A binder that settles on a protein's helices must cover their exposed nonpolar side chains while finding partners for the polar groups it cuts off from water. The site considered here, on the tRNA(fMet)-specific endonuclease VapC from Spirochaetales, posed that problem with a largely helical surface of phenylalanines interspersed with amides and charges.

The target sequence was: MNGKLIDTNVIIRFFKGETELFSLFDDMEQLYVSSISVGELMYGAELSKKSDFNRQNYFCFCEQMKILQPDLEVAKMYGKIKSNLKAKGRPIPENDIWIAATALAADLELVTADSDFENISGLCMVKI

The starting nanobody was: EVQLVESGGRLVRTGGSLRLSCAASGFLINIQAMGWFRQAPGKEREVVAAIQGWREGTWHADSVKGRFTISRDNAKNTVYLQMNSLKPEDTAVYYCAASKSRDGEDFEPDYWGQGTQVTVSS

A model of the two together, with the target as the first chain:
Amino acid sequence: MNGKLIDTNVIIRFFKGETELFSLFDDMEQLYVSSISVGELMYGAELSKKSDFNRQNYFCFCEQMKILQPDLEVAKMYGKIKSNLKAKGRPIPENDIWIAATALAADLELVTADSDFENISGLCMVKI
Amino acid sequence: EVQLVESGGRLVRTGGSLRLSCAASGFLINIQAMGWFRQAPGKEREVVAAIQGWREGTWHADSVKGRFTISRDNAKNTVYLQMNSLKPEDTAVYYCAASKSRDGEDFEPDYWGQGTQVTVSS
């Protein structure tokens, strides 16, 4: 695939006012988001004081991208990543493993502010 | 590419109301602002109202405050201009516009629609 997978924290930072984050992307480039990240955004919205506002805005924003869901190929990649991280003694949160598995299975660069992904072999990253 | 398509312009009487629509399509994720400009015959194009793409925030020119309201339906990627208490001075071609850059004080569009004519008769 040609394009980038956008991690949860990038979307959160955009909504907090770092609006130039998405102006860095070429409008011919396809942007993707994992349904895992959408779930994290929805959870954050449920906890917020403006929950209806945040839910609607996150959802409408994510619909501007292609939403990727875990399938068998993502699950195979999850197993490889998790076993490799365990062997290195470098565990990361479960959701992050699924997001990385999605990026690898789809051959996408992961755009993230999180350094947790640096220990995953073969993952191409745009660290912000 | 971003495309903007206006609709709703027509002839109305003084004191009447009209709603303009602007349907946006294409790569919208980096659009920071959308808005309406107008150009009356023999005059320069002027900004009428603007709205932030993904954040709360609207602005209206002093000449239309209290009469015109900009709004957005994010689910339809459509921006509206509700025009009430129309005056002959509001006669113009109305243009939808969108900007990729900054949510600052200046609305400098990168994309324009084709325009829709609004004519206000006495």

All structures were computed, and changes in binding were judged from those predictions rather than measured by experiment. Residues are numbered sequentially along each chain, not by an antibody scheme, and all mutations were in the binder. The starting design, which met the target mainly through its CDR1 and CDR2 loops, served as the first lead.

Trial 1 made the mutation I29P in CDR1, where Ile29 rested against target Phe22, Leu31, Phe61, Gln64 and Met65. Predicted affinity fell sharply, and no reliable binding pose emerged. Proline is compact and restricts the backbone, so it probably covered this oily patch poorly or distorted the loop.

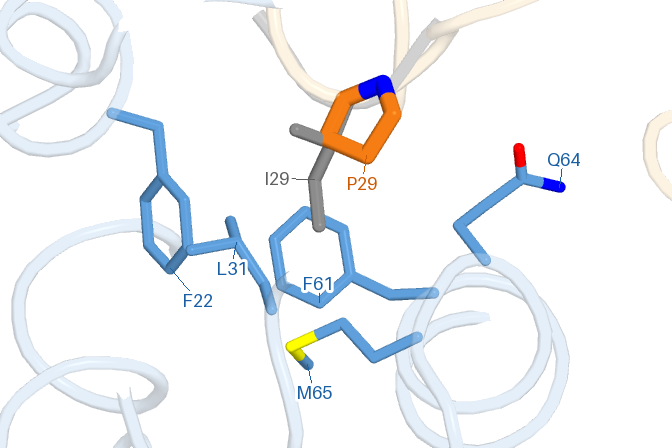
I29P is overlaid on the earlier pose beside target Phe22, Leu31 and Phe61, with the old side chain gray, the new one orange and target residues blue. In every panel, a dashed line is a polar contact in that particular model; the text goes by what most predictions agree on, which may be fewer bonds.

Trial 2 combined I29R, Q32S and R55Q. Ile29 occupied the nonpolar patch, Gln32 hydrogen-bonded to the backbone of target Thr19, and Arg55 in CDR2 grazed target Gly17 and Thr19. The set was predicted to be very harmful, leaving the binder's placement uncertain. Burying a charge at position 29 was a plausible cause, although no mutation was isolated.

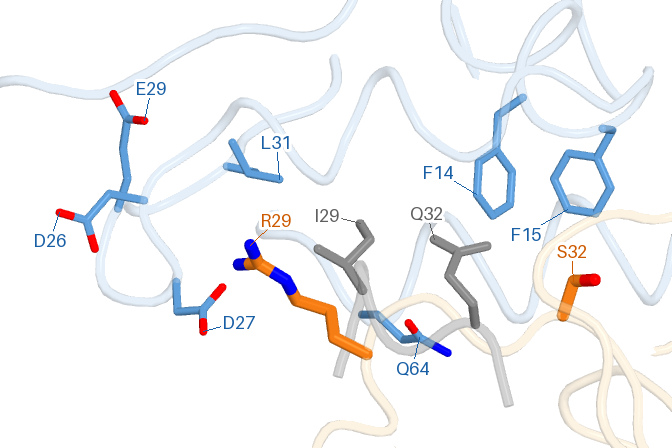
I29R and Q32S are shown with target residues including Phe14, Asp26, Leu31 and Gln64.

Trial 3 paired R55Q with R102Y. Arg55 made only its glancing contacts, and Arg102 in CDR3 had no steady partner. Predicted affinity rose, and this variant became the current lead. Gln55 lay against target Phe15 and hydrogen-bonded to the backbone of target Phe14 and Phe15, while Tyr102 remained unengaged. The amide's new bonds offered a likely explanation, but either mutation could have contributed.

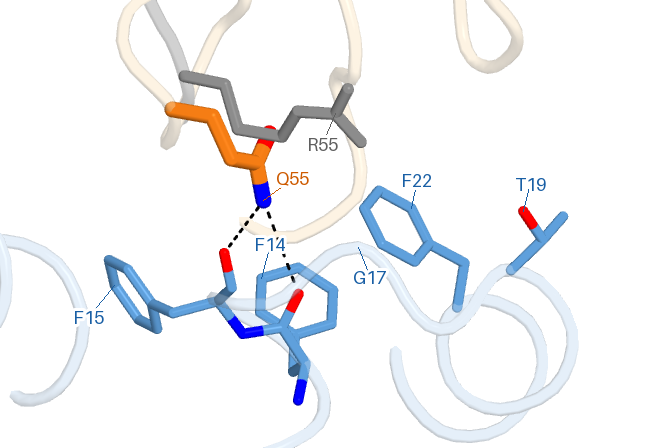
R55Q is shown with target Phe14, Phe15, Gly17 and Thr19.

Trial 4 introduced G104V at a CDR3 glycine with no lasting target contact. The mutation was predicted to be helpful and was carried forward. Val104 also stayed off the target, but binder Asn30 gained a hydrogen bond to target Asp26, binder Gln32 reached target Phe14, and binder Tyr102 met target Thr19, while some other CDR1 contacts lapsed. Valine allows fewer backbone conformations than glycine and may have steadied the loop.

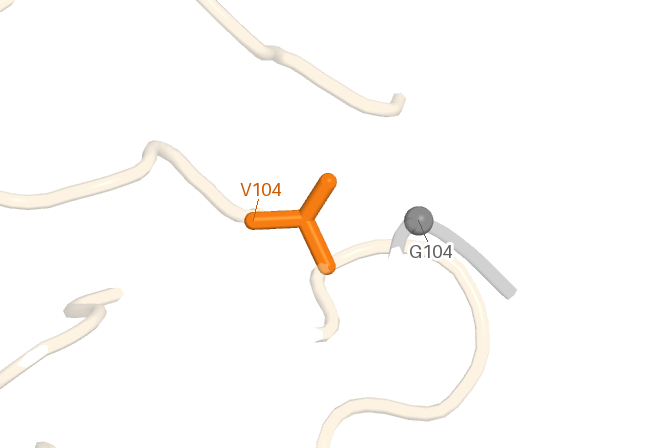
G104V is shown with no target residue close enough to draw.

Trial 5 tested N30F, E56D and Y102H. Asn30 bonded to target Asp26, Glu56 in CDR2 formed a salt bridge with target Lys50 and touched target Phe53, and Tyr102 lay on target Thr19 and Phe22. Predicted affinity dropped steeply, with no dependable pose. Losing a hydrogen-bonding amide, shortening an acid and shrinking a ring could each have done damage.

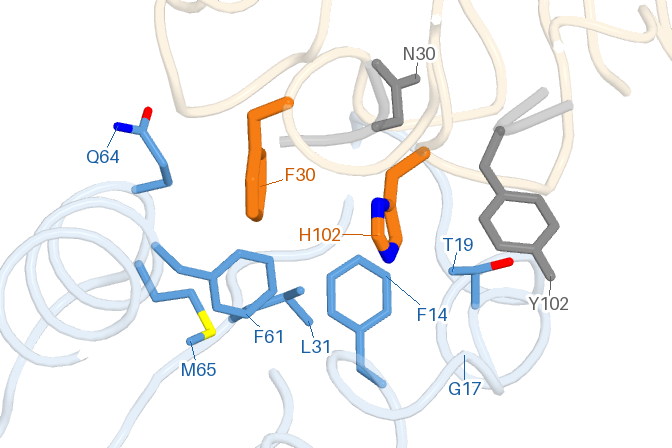
N30F and Y102H appear with target residues including Gly17, Thr19, Leu31 and Phe61.

Trial 6 made D106N, neutralizing a CDR3 aspartate that had no regular target partner. Predicted affinity fell. Asn106 found no partner either, but CDR1 contacts shifted, and binder Asn30 lost its hydrogen bond to target Asp26. The effect was presumably indirect.

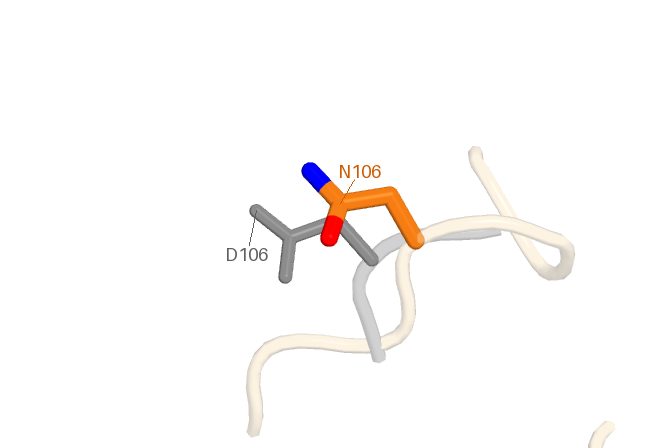
D106N is shown without any target residue in drawing range.

Trial 7 changed the neighboring residue with F107I, and Phe107 likewise lay outside the interface. This was predicted to be harmful. Ile107 made no steady contact, and binder Trp54 even gained a backbone hydrogen bond to target Asn57, so the contacts did not explain the result.

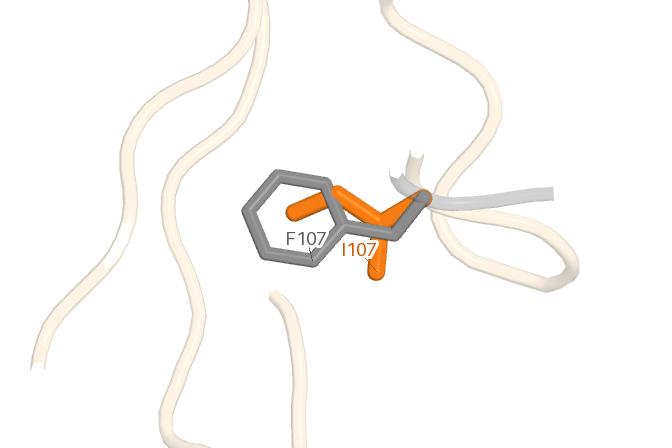
F107I appears with no target residue near enough to include.

Trial 8 applied W54V in CDR2, where Trp54 spread across target Phe14, Phe15, Cys60 and Phe61. A large fall in predicted affinity followed, and the complex could not be modelled with confidence. Valine probably could not span the aromatic cluster that the broad indole ring had covered.

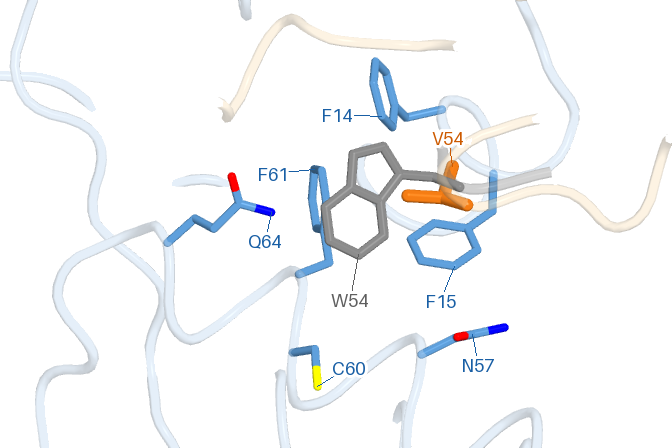
W54V is shown among target Phe14, Phe15, Cys60 and Phe61.

Trial 9 joined I29V to Y102R. Ile29 now contacted target Phe25, Phe61, Gln64 and Met65, while Tyr102 covered target Thr19 and Phe22. Predicted affinity declined. Val29 kept target Phe61 and Gln64 but exchanged target Phe25 and Met65 for Phe22. Arg102 left target Phe22, retained target Thr19 and hydrogen-bonded to the backbone of target Gly17. That bond apparently did not make up for reduced nonpolar packing at one or both positions.

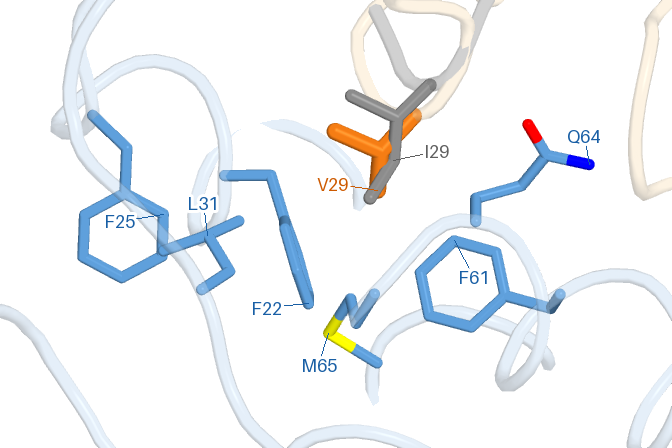
I29V is shown with target Phe22, Phe25, Phe61, Gln64 and Met65.

Trial 10 brought together F27N, W54L and E56D. Phe27 in CDR1 brushed target Asp27, Trp54 sat on the aromatic cluster, and Glu56 paired with target Lys50. The combination was predicted to be severely harmful and yielded no convincing pose. Removal of the indole was a reasonable suspect after trial 8, though the other mutations may have added to the loss.

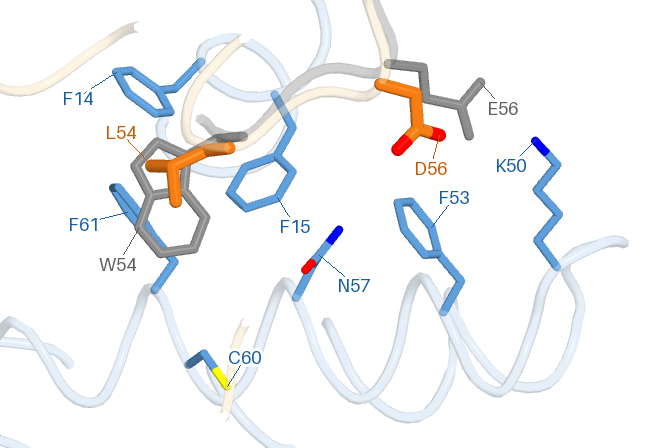
W54L and E56D are overlaid on the earlier pose near target Phe14, Phe15, Lys50, Phe53 and Phe61.

Trial 11 used F27P alone, replacing a ring that only skimmed target Asp27. Predicted affinity fell greatly, and the binder had no well-defined placement. So light a contact could hardly account for this. More likely, CDR1 needed the ring for its own structure or could not accommodate proline.

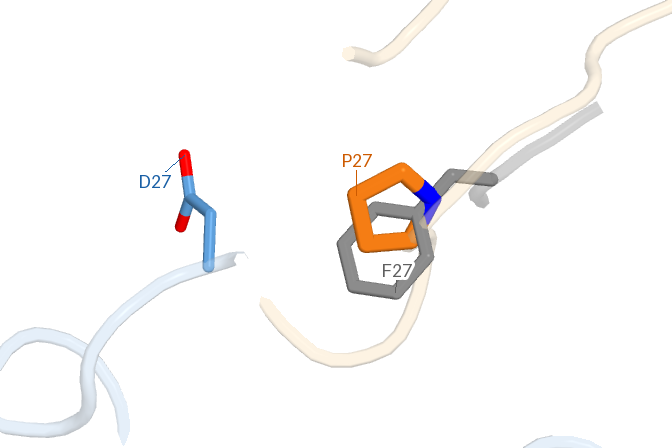
F27P is shown beside target Asp27.

Trial 12 combined W54Y, at the tryptophan on the aromatic cluster, with Y102I, at the tyrosine on target Thr19 and Phe22. The pair lowered predicted affinity. Tyr54 held target Phe14, Phe15 and Phe61 but lost Cys60, and Ile102 touched target Gly17 and Phe22. A pose survived, unlike with valine or leucine at position 54, suggesting that a smaller ring could partly stand in for tryptophan. The cost could not be assigned to either mutation alone.

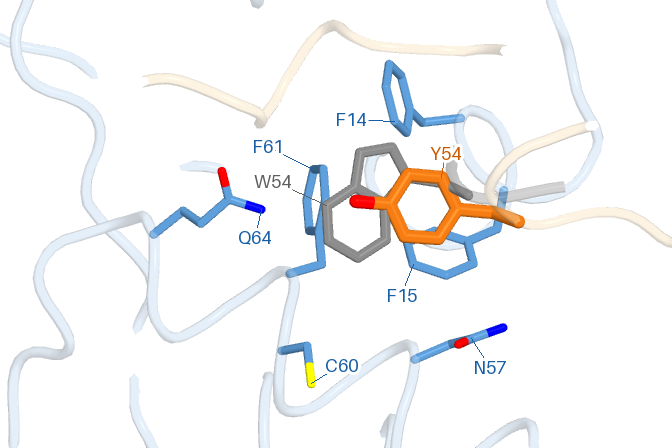
W54Y appears with target Phe14, Phe15, Cys60 and Phe61.

Trial 13 made I29L, Q52R and D106N. Ile29 lay against target Phe25, Phe61, Gln64 and Met65, whereas Gln52 in CDR2 and Asp106 had no steady partners. Predicted affinity rose, and all three mutations entered the current lead. Leu29 kept those contacts except target Met65, and Arg52 and Asn106 stayed unengaged. Elsewhere, binder framework residue Arg72 reached target Phe53, and binder Tyr102 added target Gly17. Because D106N alone had been unfavorable, one or both of its companions probably outweighed or altered its effect.

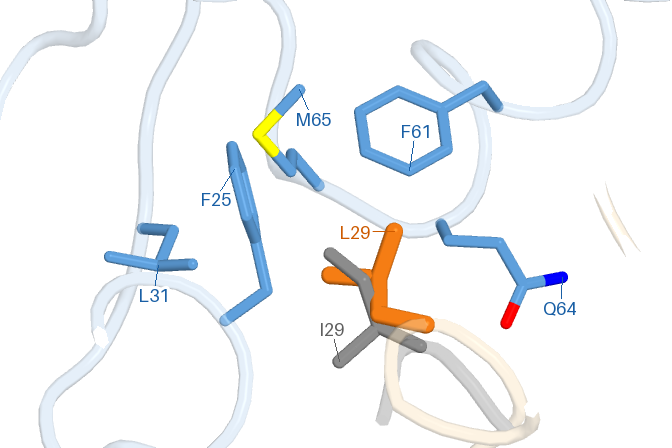
I29L is shown with target Phe25, Phe61, Gln64 and Met65.

Trial 14 tested Y102R by itself, with Tyr102 now lying across target Gly17, Thr19 and Phe22. This return to the starting residue was predicted to be very harmful. Arg102 retained only target Thr19, and binder Leu29, Asn30 and Gln32 lost their packing on target Phe25, Asp26 and Phe22, respectively. The ring, unengaged when first introduced, seemed by now to help seat CDR1 as well.

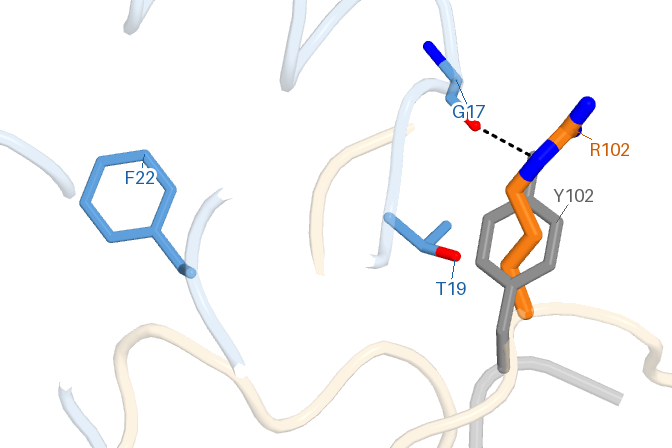
Y102R is shown with target Gly17, Thr19 and Phe22.

Trial 15 introduced L28I in CDR1, where the backbone of Leu28 hydrogen-bonded to target Gln64. Predicted affinity fell. Ile28 touched that glutamine without the bond, and binder Ala75 left target Gln56, although binder Leu29 and Trp54 gained contacts. Isoleucine branches closer to the backbone than leucine and may have disturbed the bond's geometry.

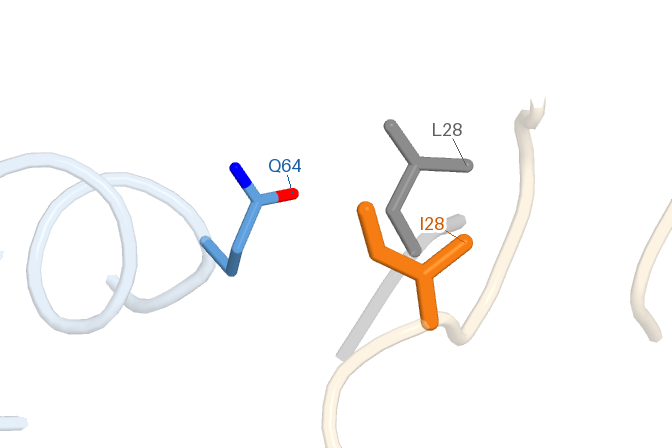
L28I is shown next to target Gln64.

Trial 16 paired F27M with E56N. Phe27 lightly touched target Phe25 and Gln64, while Glu56 lay against target Phe53 and made its salt bridge to target Lys50. The loss in predicted affinity was large. Met27 grazed target Asp27, Asn56 kept only target Phe53, and binder Asn30, Ala75 and Tyr102 also lost packing. A neutral amide cannot form a salt bridge, which was one likely cause, but removing the ring at position 27 may have mattered too.

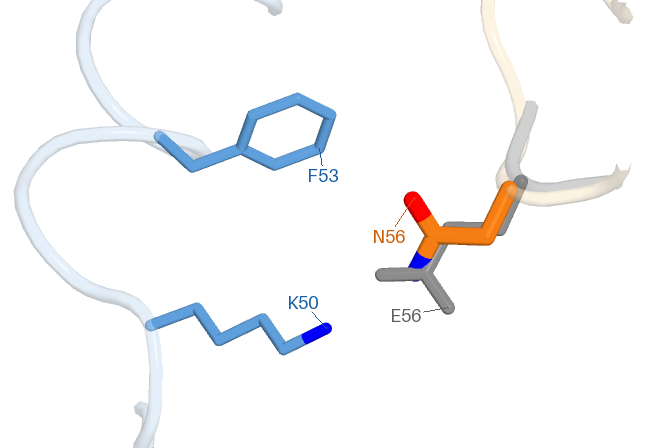
E56N is shown with target Lys50 and Phe53.

The best design was therefore the lead from trial 13, carrying I29L, Q52R, R55Q, R102Y, G104V and D106N. Its predicted binding was far better than that of the starting nanobody, although the interface was modelled with only moderate confidence.

Its sequence was: EVQLVESGGRLVRTGGSLRLSCAASGFLLNIQAMGWFRQAPGKEREVVAAIRGWQEGTWHADSVKGRFTISRDNAKNTVYLQMNSLKPEDTAVYYCAASKSYDVENFEPDYWGQGTQVTVSS

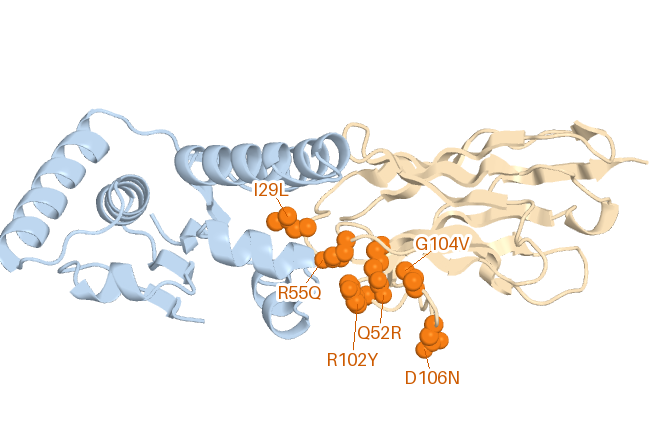
The whole final complex is shown with the target pale blue, the binder pale orange and the side chains that differ from the start as orange spheres.

Overall, the predictions favored a binder that covered the target's phenylalanines from all three loops. They preferred tryptophan at position 54 against target Phe14, Phe15 and Phe61, leucine or isoleucine at 29 against target Phe25 and Phe61, and tyrosine at 102 over target Thr19 and Phe22. Around this core, the favored design placed Gln55 at the backbone of target Phe14, Asn30 at target Asp26, Glu56 at target Lys50, framework Asn74 at target Asn57, and the Leu28 backbone at target Gln64. Support for those polar side chains was less direct, since none was mutated alone.

Away from the interface, the predictions favored valine over glycine at binder position 104 and phenylalanine over isoleucine at 107. They disfavored proline at 27 or 29, isoleucine at 28, a small aliphatic side chain at 54, arginine at 102, and every combination that shortened or neutralized the acid at 56.